The target is a bacterial toxin of the BrnT family.

Target sequence: MLDFEWDEQKAALNLAKHGVSLTDASAVFKDPFAFDTEDRSMDYGEIRRRIIGLGNGRFLTVIYTERGETIRLISARKATPAERREYEDARW

Starting minibinder sequence: RRLLSEASPEEKRRARKILERLERNAKRIAIWAQGEARKEGEFDEEGFREAMRKVLDVLGEPSEELIDRLLRAKPEERERILRELRERLEQ

A model of the two together, with the target as the first chain:
Amino acid sequence: MLDFEWDEQKAALNLAKHGVSLTDASAVFKDPFAFDTEDRSMDYGEIRRRIIGLGNGRFLTVIYTERGETIRLISARKATPAERREYEDARW
Amino acid sequence: RRLLSEASPEEKRRARKILERLERNAKRIAIWAQGEARKEGEFDEEGFREAMRKVLDVLGEPSEELIDRLLRAKPEERERILRELRERLEQ
């Protein structure tokens, strides 16, 4: 079982802003075709990752970081058309 | 059945990308083998099967048994199988 964590207040803001619960967003990590890449935001030096995949019937983009074996979810939103193309590049 | 030598460069490249994507994702516990990702909207099993059928056709070794095995394998076995398929495609 994958282990997820997040800040509950930020999760509520994410749901209000993007219409995506972080619980539903965690499903992207179970997508065998998920596209995962480094998010090179330089704001604070922390390496964040971006994963694009299917969650609750929608293509989502999730920003996260890894803390050992735990996945810390930071934000989630609908994938953009360009992000969906990156996902579909490894589909037939 | 076709031979790997008969696959076009485009087909080989796409098969390689798919195998690399699946291999990267193979170690996530519970993704495939435990059925948790099979809830509505969380896992596209038919899409996975269709993609793997095309990959194995490119390799010249169609096998529903292998696809079934990938879906039920433990993460380490899944990663090993996908890696072996990718390595054969690269030879």
């Amino acid at each position: 079982m994958l282990d997820f964590e997040w800040d509950e207040q930020k999760a509520a803001l994410n749901l209000a802003k993007h219409g995506v619960s972080l619980t539903d967003a965690s499903a992207v990590f179970k997508d065998p075709f998920a596209f995962d890449t480094e998010d090179r935001s330089m704001d604070y030096g922390e390496i964040r990752r971006r994963i694009i995949g299917l969650g609750n019937g929608r293509f989502l983009t999730v920003i996260y970081t890894e803390r050992g074996e735990t996945i810390r979810l930071i934000s989630a939103r609908k994938a953009t058309p360009a992000e969906r193309r990156e996902y579909e590049d490894a589909r037939w | 059945r076709r031979l790997l030598s008969e696959a076009s460069p485009e087909e080989k490249r796409r098969a390689r990308k798919i195998l690399e994507r699946l291999e990267r994702n193979a170690k996530r516990i519970a993704i495939w083998a435990q059925g948790e990702a099979r809830k509505e909207g969380e896992f596209d099993e038919e899409g996975f099967r269709e993609a793997m059928r095309k990959v194995l056709d490119v390799l010249g070794e169609p096998s529903e048994e292998l696809i079934d095995r990938l879906l039920r394998a433990k993460p380490e076995e899944r990663e090993r199988i996908l890696r072996e398929l990718r390595e054969r495609l690269e030879q």

All structures and binding effects described here are computed predictions, not experimental findings.

The first variant combines R14K and V55I, and I read the pair as a predicted gain for binding. On binder helix 1, Lys14 keeps arginine's hydrogen bond to the target's Arg91 backbone and adds one to the Asp89 backbone. On helix 3, the larger Ile55 rests against target Trp92, which valine only grazed, while binder Val58 loses that contact. Either mutation could be responsible, and both enter the baseline, the best design so far.

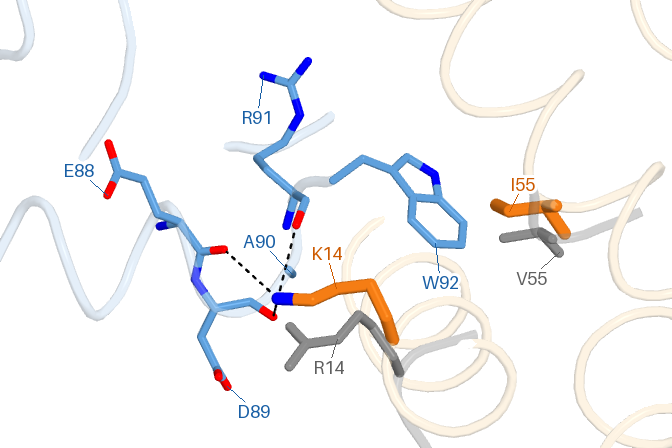
R14K and V55I near target residues Glu88 to Trp92, with old side chains gray, new ones orange and target residues blue. Dashes in these pictures mark polar contacts in a single prediction; the text goes by what most predictions agree on, which may be fewer bonds.

The sequence containing A15L and I18A is predicted to bind far more loosely than the baseline. Binder Leu15 touches target Trp92 as alanine did, but Ala18 gives up target Phe33, Ala90 and Arg91, and binder Lys14 loses its hydrogen bonds. Lost nonpolar bulk at position 18 is a likely cause, although this pair cannot isolate it.

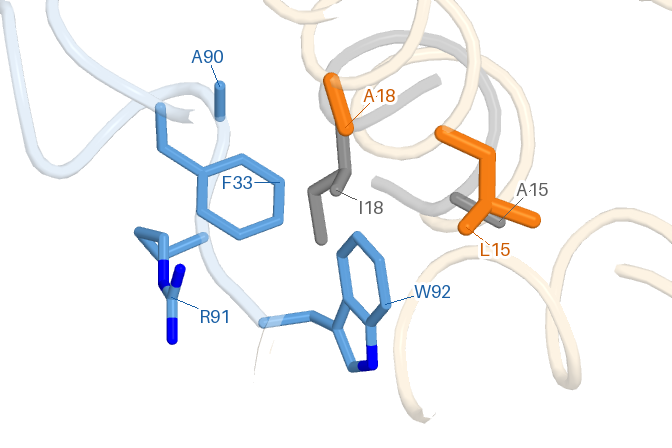
A15L and I18A beside target Phe33, Ala90, Arg91 and Trp92.

The I18L substitution reduces predicted affinity. Leucine still meets target Phe33 and Ala90 but misses Arg91 and Trp92, and the hydrogen bonds from binder Lys14 disappear again. Leucine and isoleucine are the same size, so where the side chain branches appears to matter.

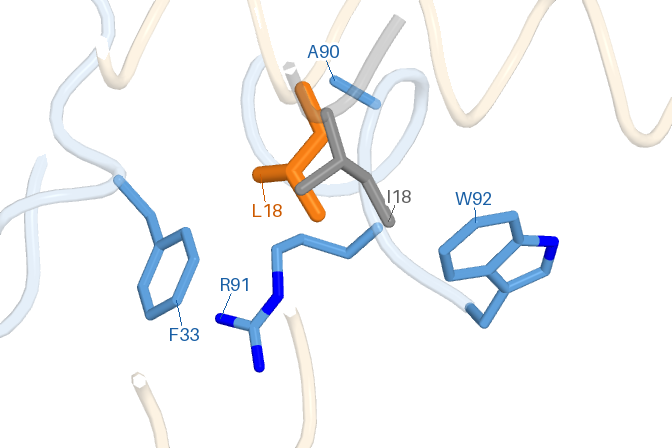
I18L with target Phe33, Ala90, Arg91 and Trp92.

As I see it, R21I is a loss for modelled binding. From helix 1, Arg21 donates hydrogen bonds to the target backbone at Phe33, Glu86 and Tyr87. Isoleucine retains contact with target Phe33 and Ala90, but it no longer reaches Phe35 and has no side-chain donor, which probably explains the loss.

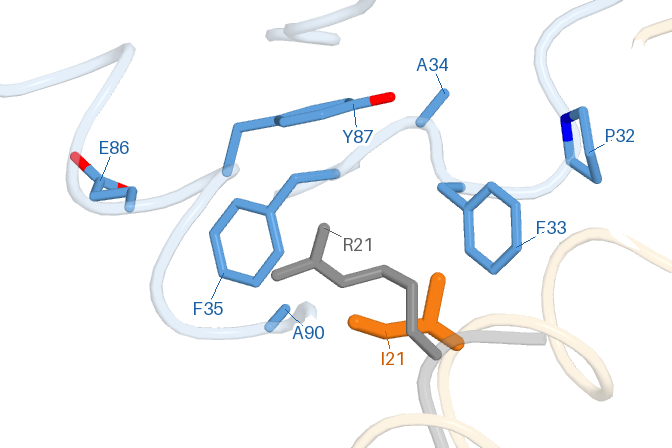
R21I among target Phe33, Phe35, Glu86, Tyr87 and Ala90.

The variant carrying K17Y is expected to bind more loosely. Binder Lys17 forms a salt bridge with target Asp89, whereas tyrosine simply lies against Asp89 and Ala90. The ring's added surface seems a poor trade for the charge pair.

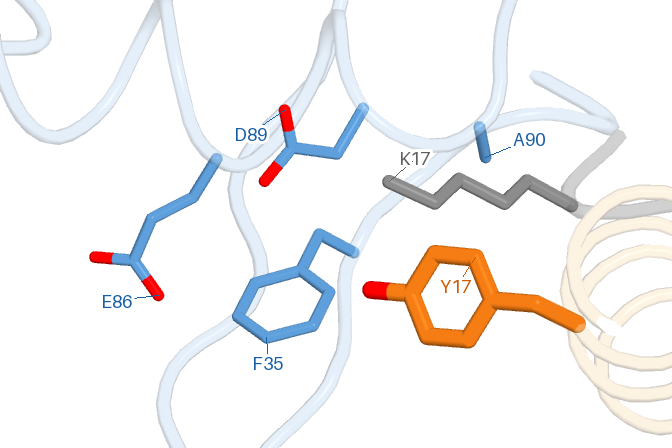
K17Y near target Phe35, Glu86, Asp89 and Ala90.

Together, the I18A and I31L substitutions lower computed affinity. Binder Ala18 only brushes target Phe33 and Ala90, and binder Lys14 again loses its hydrogen bonds. Farther along helix 1, Leu31 drops isoleucine's contacts with target Phe29 and Lys30. Both sites lose packing, so both may contribute.

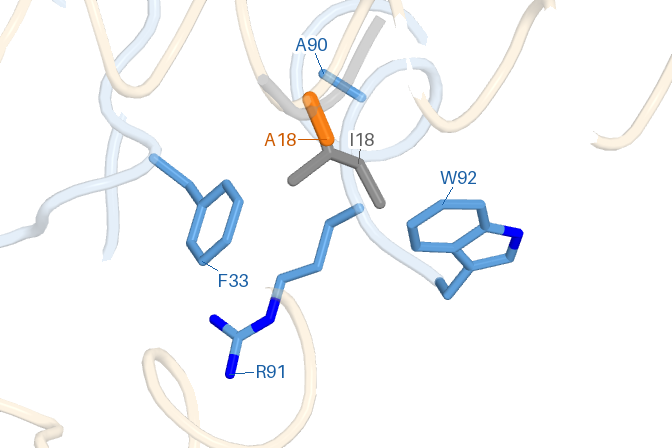
I18A beside target Phe33, Ala90, Arg91 and Trp92.

I take N25F to be a predicted loss for binding. On helix 1, Asn25 hydrogen-bonds to the target backbone at Pro32 and Ala34. Phenylalanine instead leans on target Lys30, Asp31 and Pro32, and the binder shifts, its Trp32 and Phe48 losing hold of that proline. The site appears to suit a small polar amide better than a bulky ring.

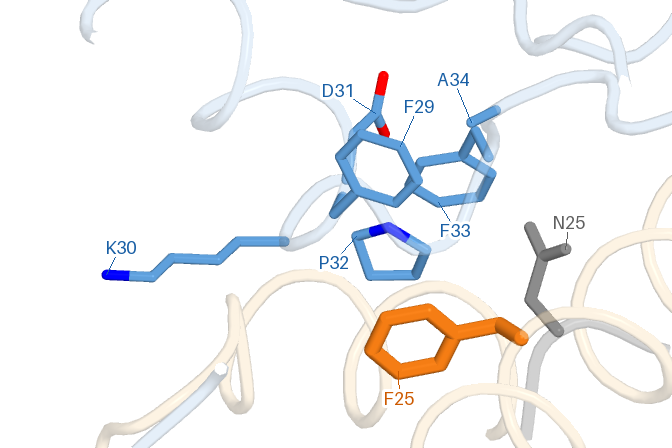
N25F along target residues Phe29 to Ala34.

The sequence containing R78L is predicted to bind more tightly. Position 78 lies on binder helix 5, where neither side chain makes lasting contact with the target. Elsewhere, binder Arg28 gains contact with target Leu2 and Phe29, and binder Trp32 trades target Pro32 for Leu2. The effect may be indirect, but the contacts do not show how. R78L joins the baseline.

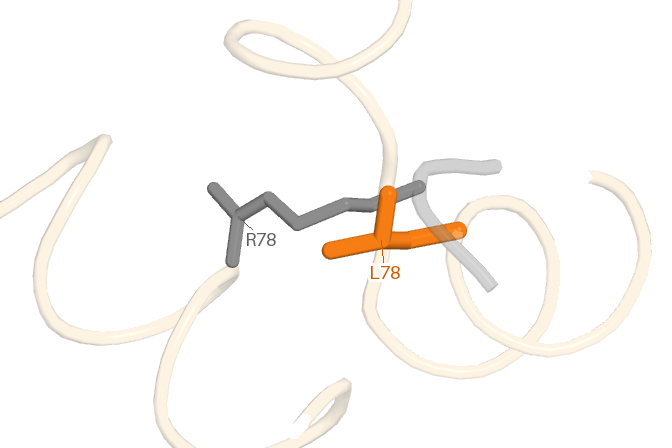
R78L, with no target residue close enough to draw.

The R72N substitution is about neutral for predicted affinity. Neither arginine nor asparagine engages the target from this site on helix 4, and the baseline keeps Arg72.

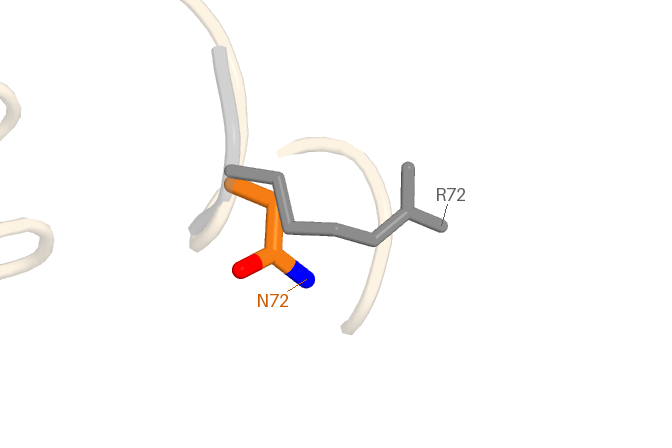
R72N, with no target residue within drawing range.

The way I see it, E36D with K54L is a loss for computed binding. On helix 2, the shorter Asp36 loses glutamate's faint contact with target Met1. On helix 3, Leu54 meets target Trp92 as lysine did. Binder Glu50 and Ala51 now reach that tryptophan too, but binder Lys14, Ala15 and Ile18 each lose a contact with the target's C-terminal end. Helix 1 may be giving up more than helix 3 gains, though neither mutation can be singled out.

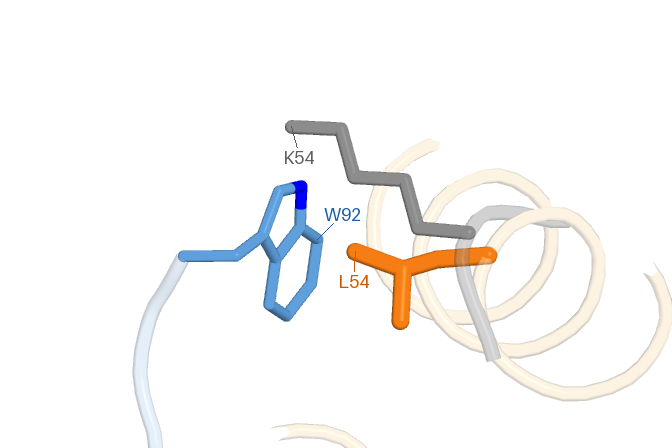
K54L next to target Trp92.

The variant carrying D44E is expected to bind about as tightly as the baseline. In this binder loop, the longer glutamate keeps contact with target Pro32 and also reaches Lys30, while binder Arg28 and Trp32 let go of target Leu2. Gains and losses may cancel, and Asp44 stays.

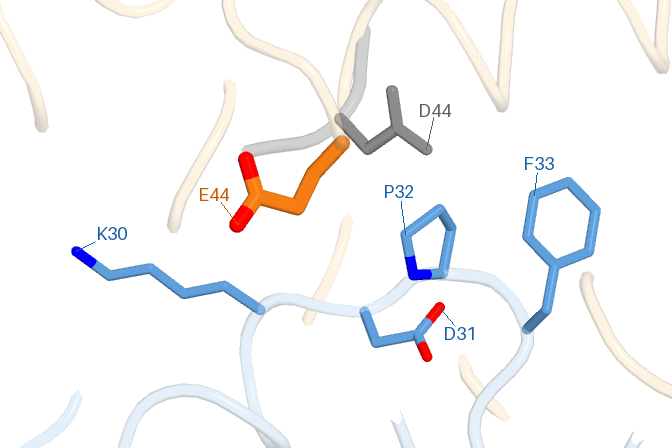
D44E near target Lys30, Asp31, Pro32 and Phe33.

The N25G substitution reduces modelled affinity. Lacking a side chain, glycine loses asparagine's packing on target Pro32 and its hydrogen bonds to the Pro32 and Ala34 backbone. Both a larger and a smaller replacement fall short, which points to those bonds as the valuable feature.

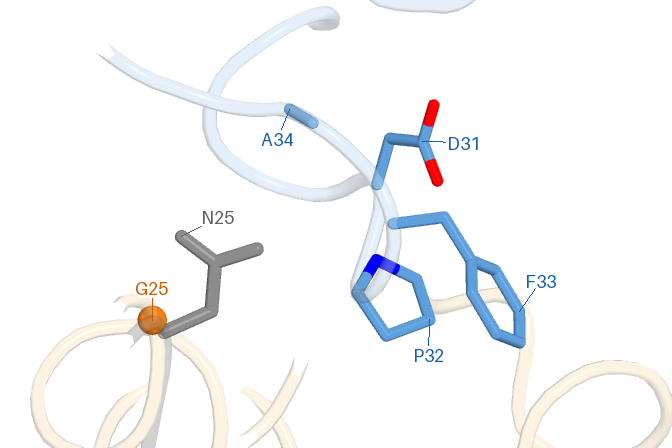
N25G beside target Asp31, Pro32, Phe33 and Ala34.

I read R28E as a large predicted loss for binding. From helix 1, Arg28 forms a salt bridge with target Asp36, hydrogen-bonds to Tyr64 and lies against Leu2 and Phe29. Glutamate keeps none of these interactions, and Asp36 probably repels its negative charge.

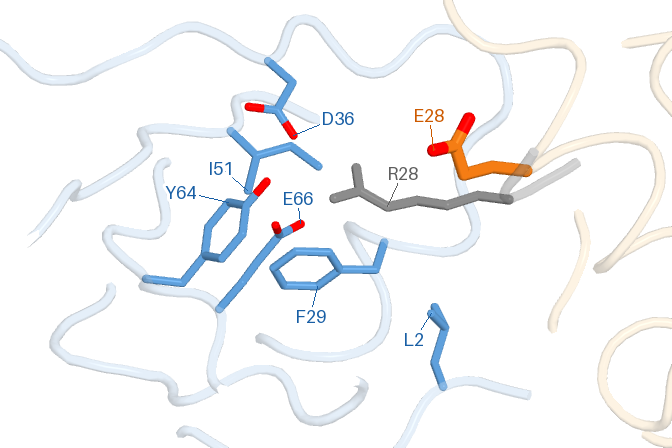
R28E among target Leu2, Phe29, Asp36, Ile51, Tyr64 and Glu66.

The sequence containing E42G is computed to bind more tightly. The mutation removes a salt bridge between the binder loop and target Lys30, but that lysine finds new partners in binder Glu40 and the backbone of Gly41. Binder Trp32 also reaches target Met1. Glycine allows backbone angles that other residues resist, which may let the loop settle more favorably. E42G joins the baseline.

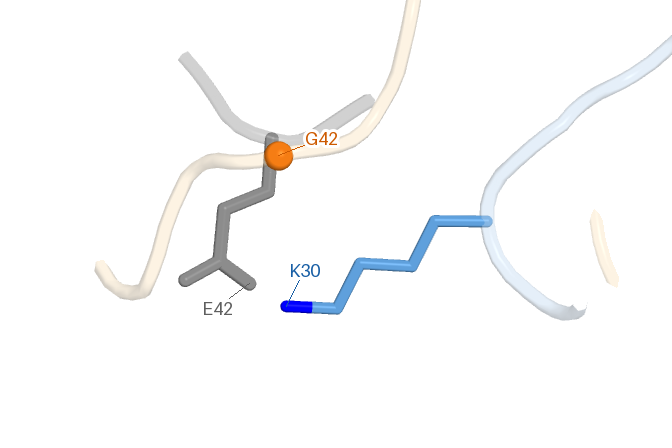
E42G next to target Lys30.

The paired substitutions I18Q and K54I reduce predicted affinity. Binder Gln18 gains a hydrogen bond to the target's Ala90 backbone but stops packing against Ala90 and Arg91, while binder Ile54 still touches target Trp92. Binder Lys14 also loses its bond to target Asp89. A polar group may fit poorly at position 18, although K54I could share the blame.

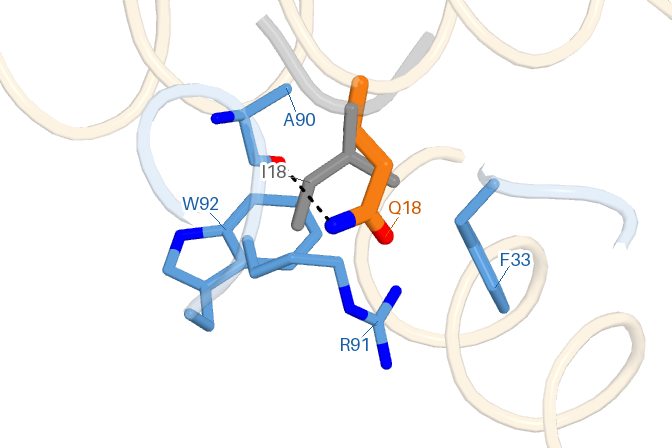
I18Q with target Phe33, Ala90, Arg91 and Trp92.

As I see it, E40Q is a non-event for predicted binding. On helix 2, neutral glutamine gives up the salt bridge to target Lys30 and touches target Met1 instead. That charge pair seems replaceable, and the baseline retains Glu40.

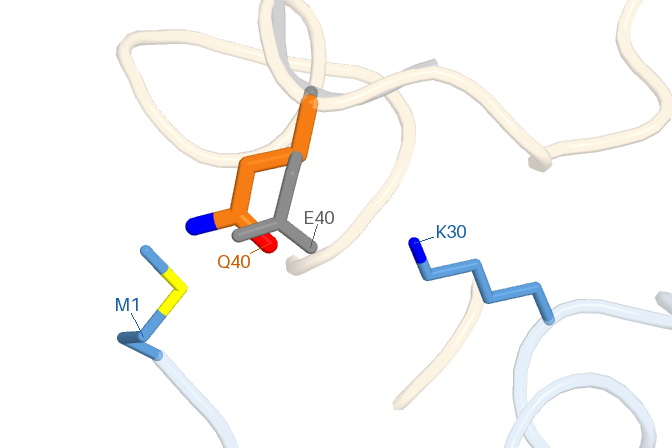
E40Q near target Met1 and Lys30.

The variant carrying F43I is modelled to bind more loosely. In the binder loop, Phe43 rests on target Pro32, whereas isoleucine only skims target Lys30. Binder Glu40 and Gly41 also lose their links to that lysine. Aromatic rings pack well against proline, and this one may help position the whole loop.

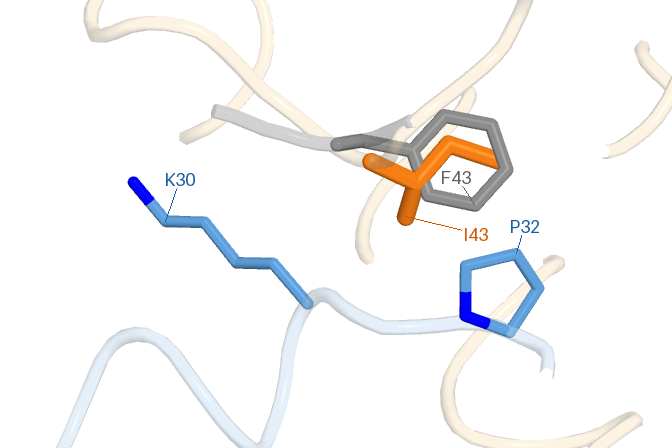
F43I beside target Lys30 and Pro32.

The I18Y substitution sharply reduces predicted affinity. Tyrosine keeps contact with target Phe33, Ala90 and Arg91 but loses Trp92, and binder Lys14 no longer bonds to the target backbone. Alongside the other replacements for Ile18, this suggests that the site needs a particular shape, which extra bulk cannot supply.

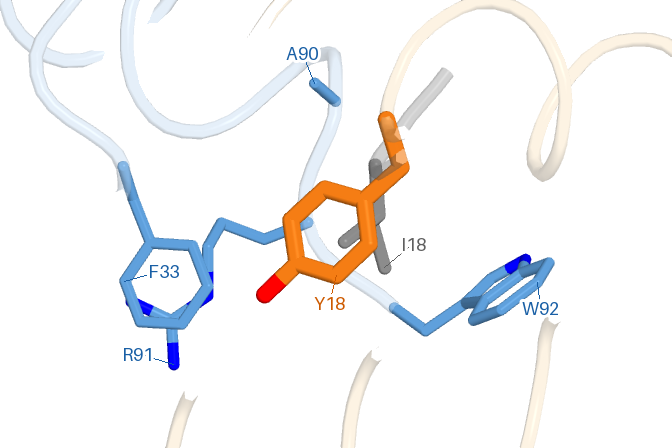
I18Y among target Phe33, Ala90, Arg91 and Trp92.

I take D44L to be a loss for modelled binding. Binder Leu44 contacts target Lys30 in place of Pro32. Binder Glu40 loses its salt bridge, and binder Trp32 parts from target Met1 and Leu2. Since glutamate is tolerated at position 44, the loop may need a polar or acidic residue there.

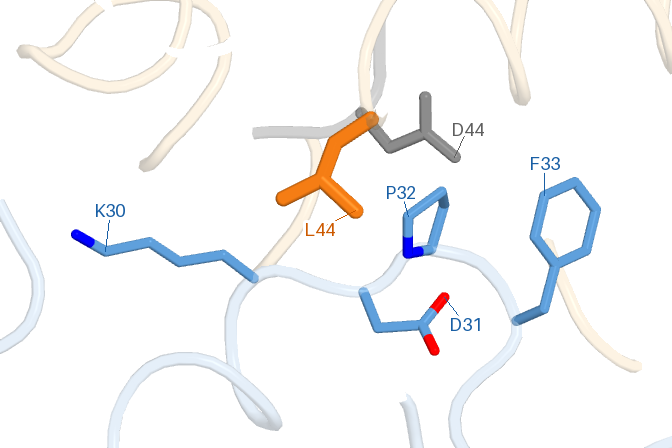
D44L near target Lys30, Asp31, Pro32 and Phe33.

The best design overall carries R14K, V55I, R78L and E42G. Its interface is confidently modelled, and it is predicted to bind far better than the starting design.

Final sequence: RRLLSEASPEEKRKARKILERLERNAKRIAIWAQGEARKEGGFDEEGFREAMRKILDVLGEPSEELIDRLLRAKPEELERILRELRERLEQ

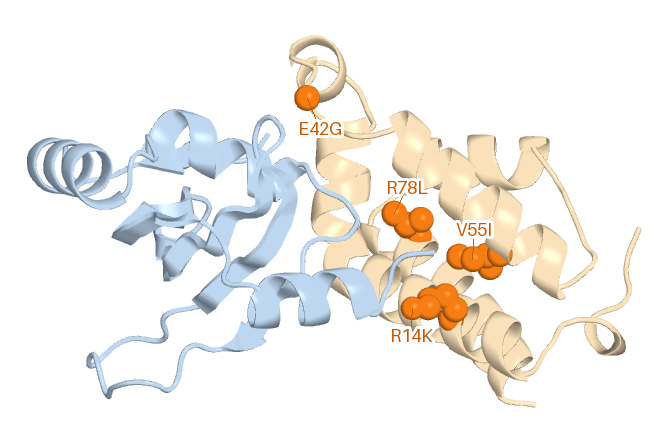
The final complex, with the target pale blue, the binder pale orange and side chains that differ from the start as orange spheres.

Against this target, the predictions favor a binder whose first helix carries most of the interface. They prefer isoleucine at position 18, fitted against target Phe33 and Ala90 to Trp92, with Lys14, Arg21 and Asn25 hydrogen-bonding to the target backbone. Positive side chains at binder positions 17 and 28 complement target Asp89 and Asp36. In the binder loop facing target Lys30 and Pro32, they favor glycine at 42, an aromatic ring at 43 and an acidic residue at 44. Binder Ile55 and Leu78 are worth keeping, although the first is tested only together with Lys14 and the second has no direct explanation. The changes to avoid are reshaping binder Ile18, removing the polar groups at 17, 21 or 25, reversing the charge at 28, and placing a branched aliphatic residue at 43 or 44.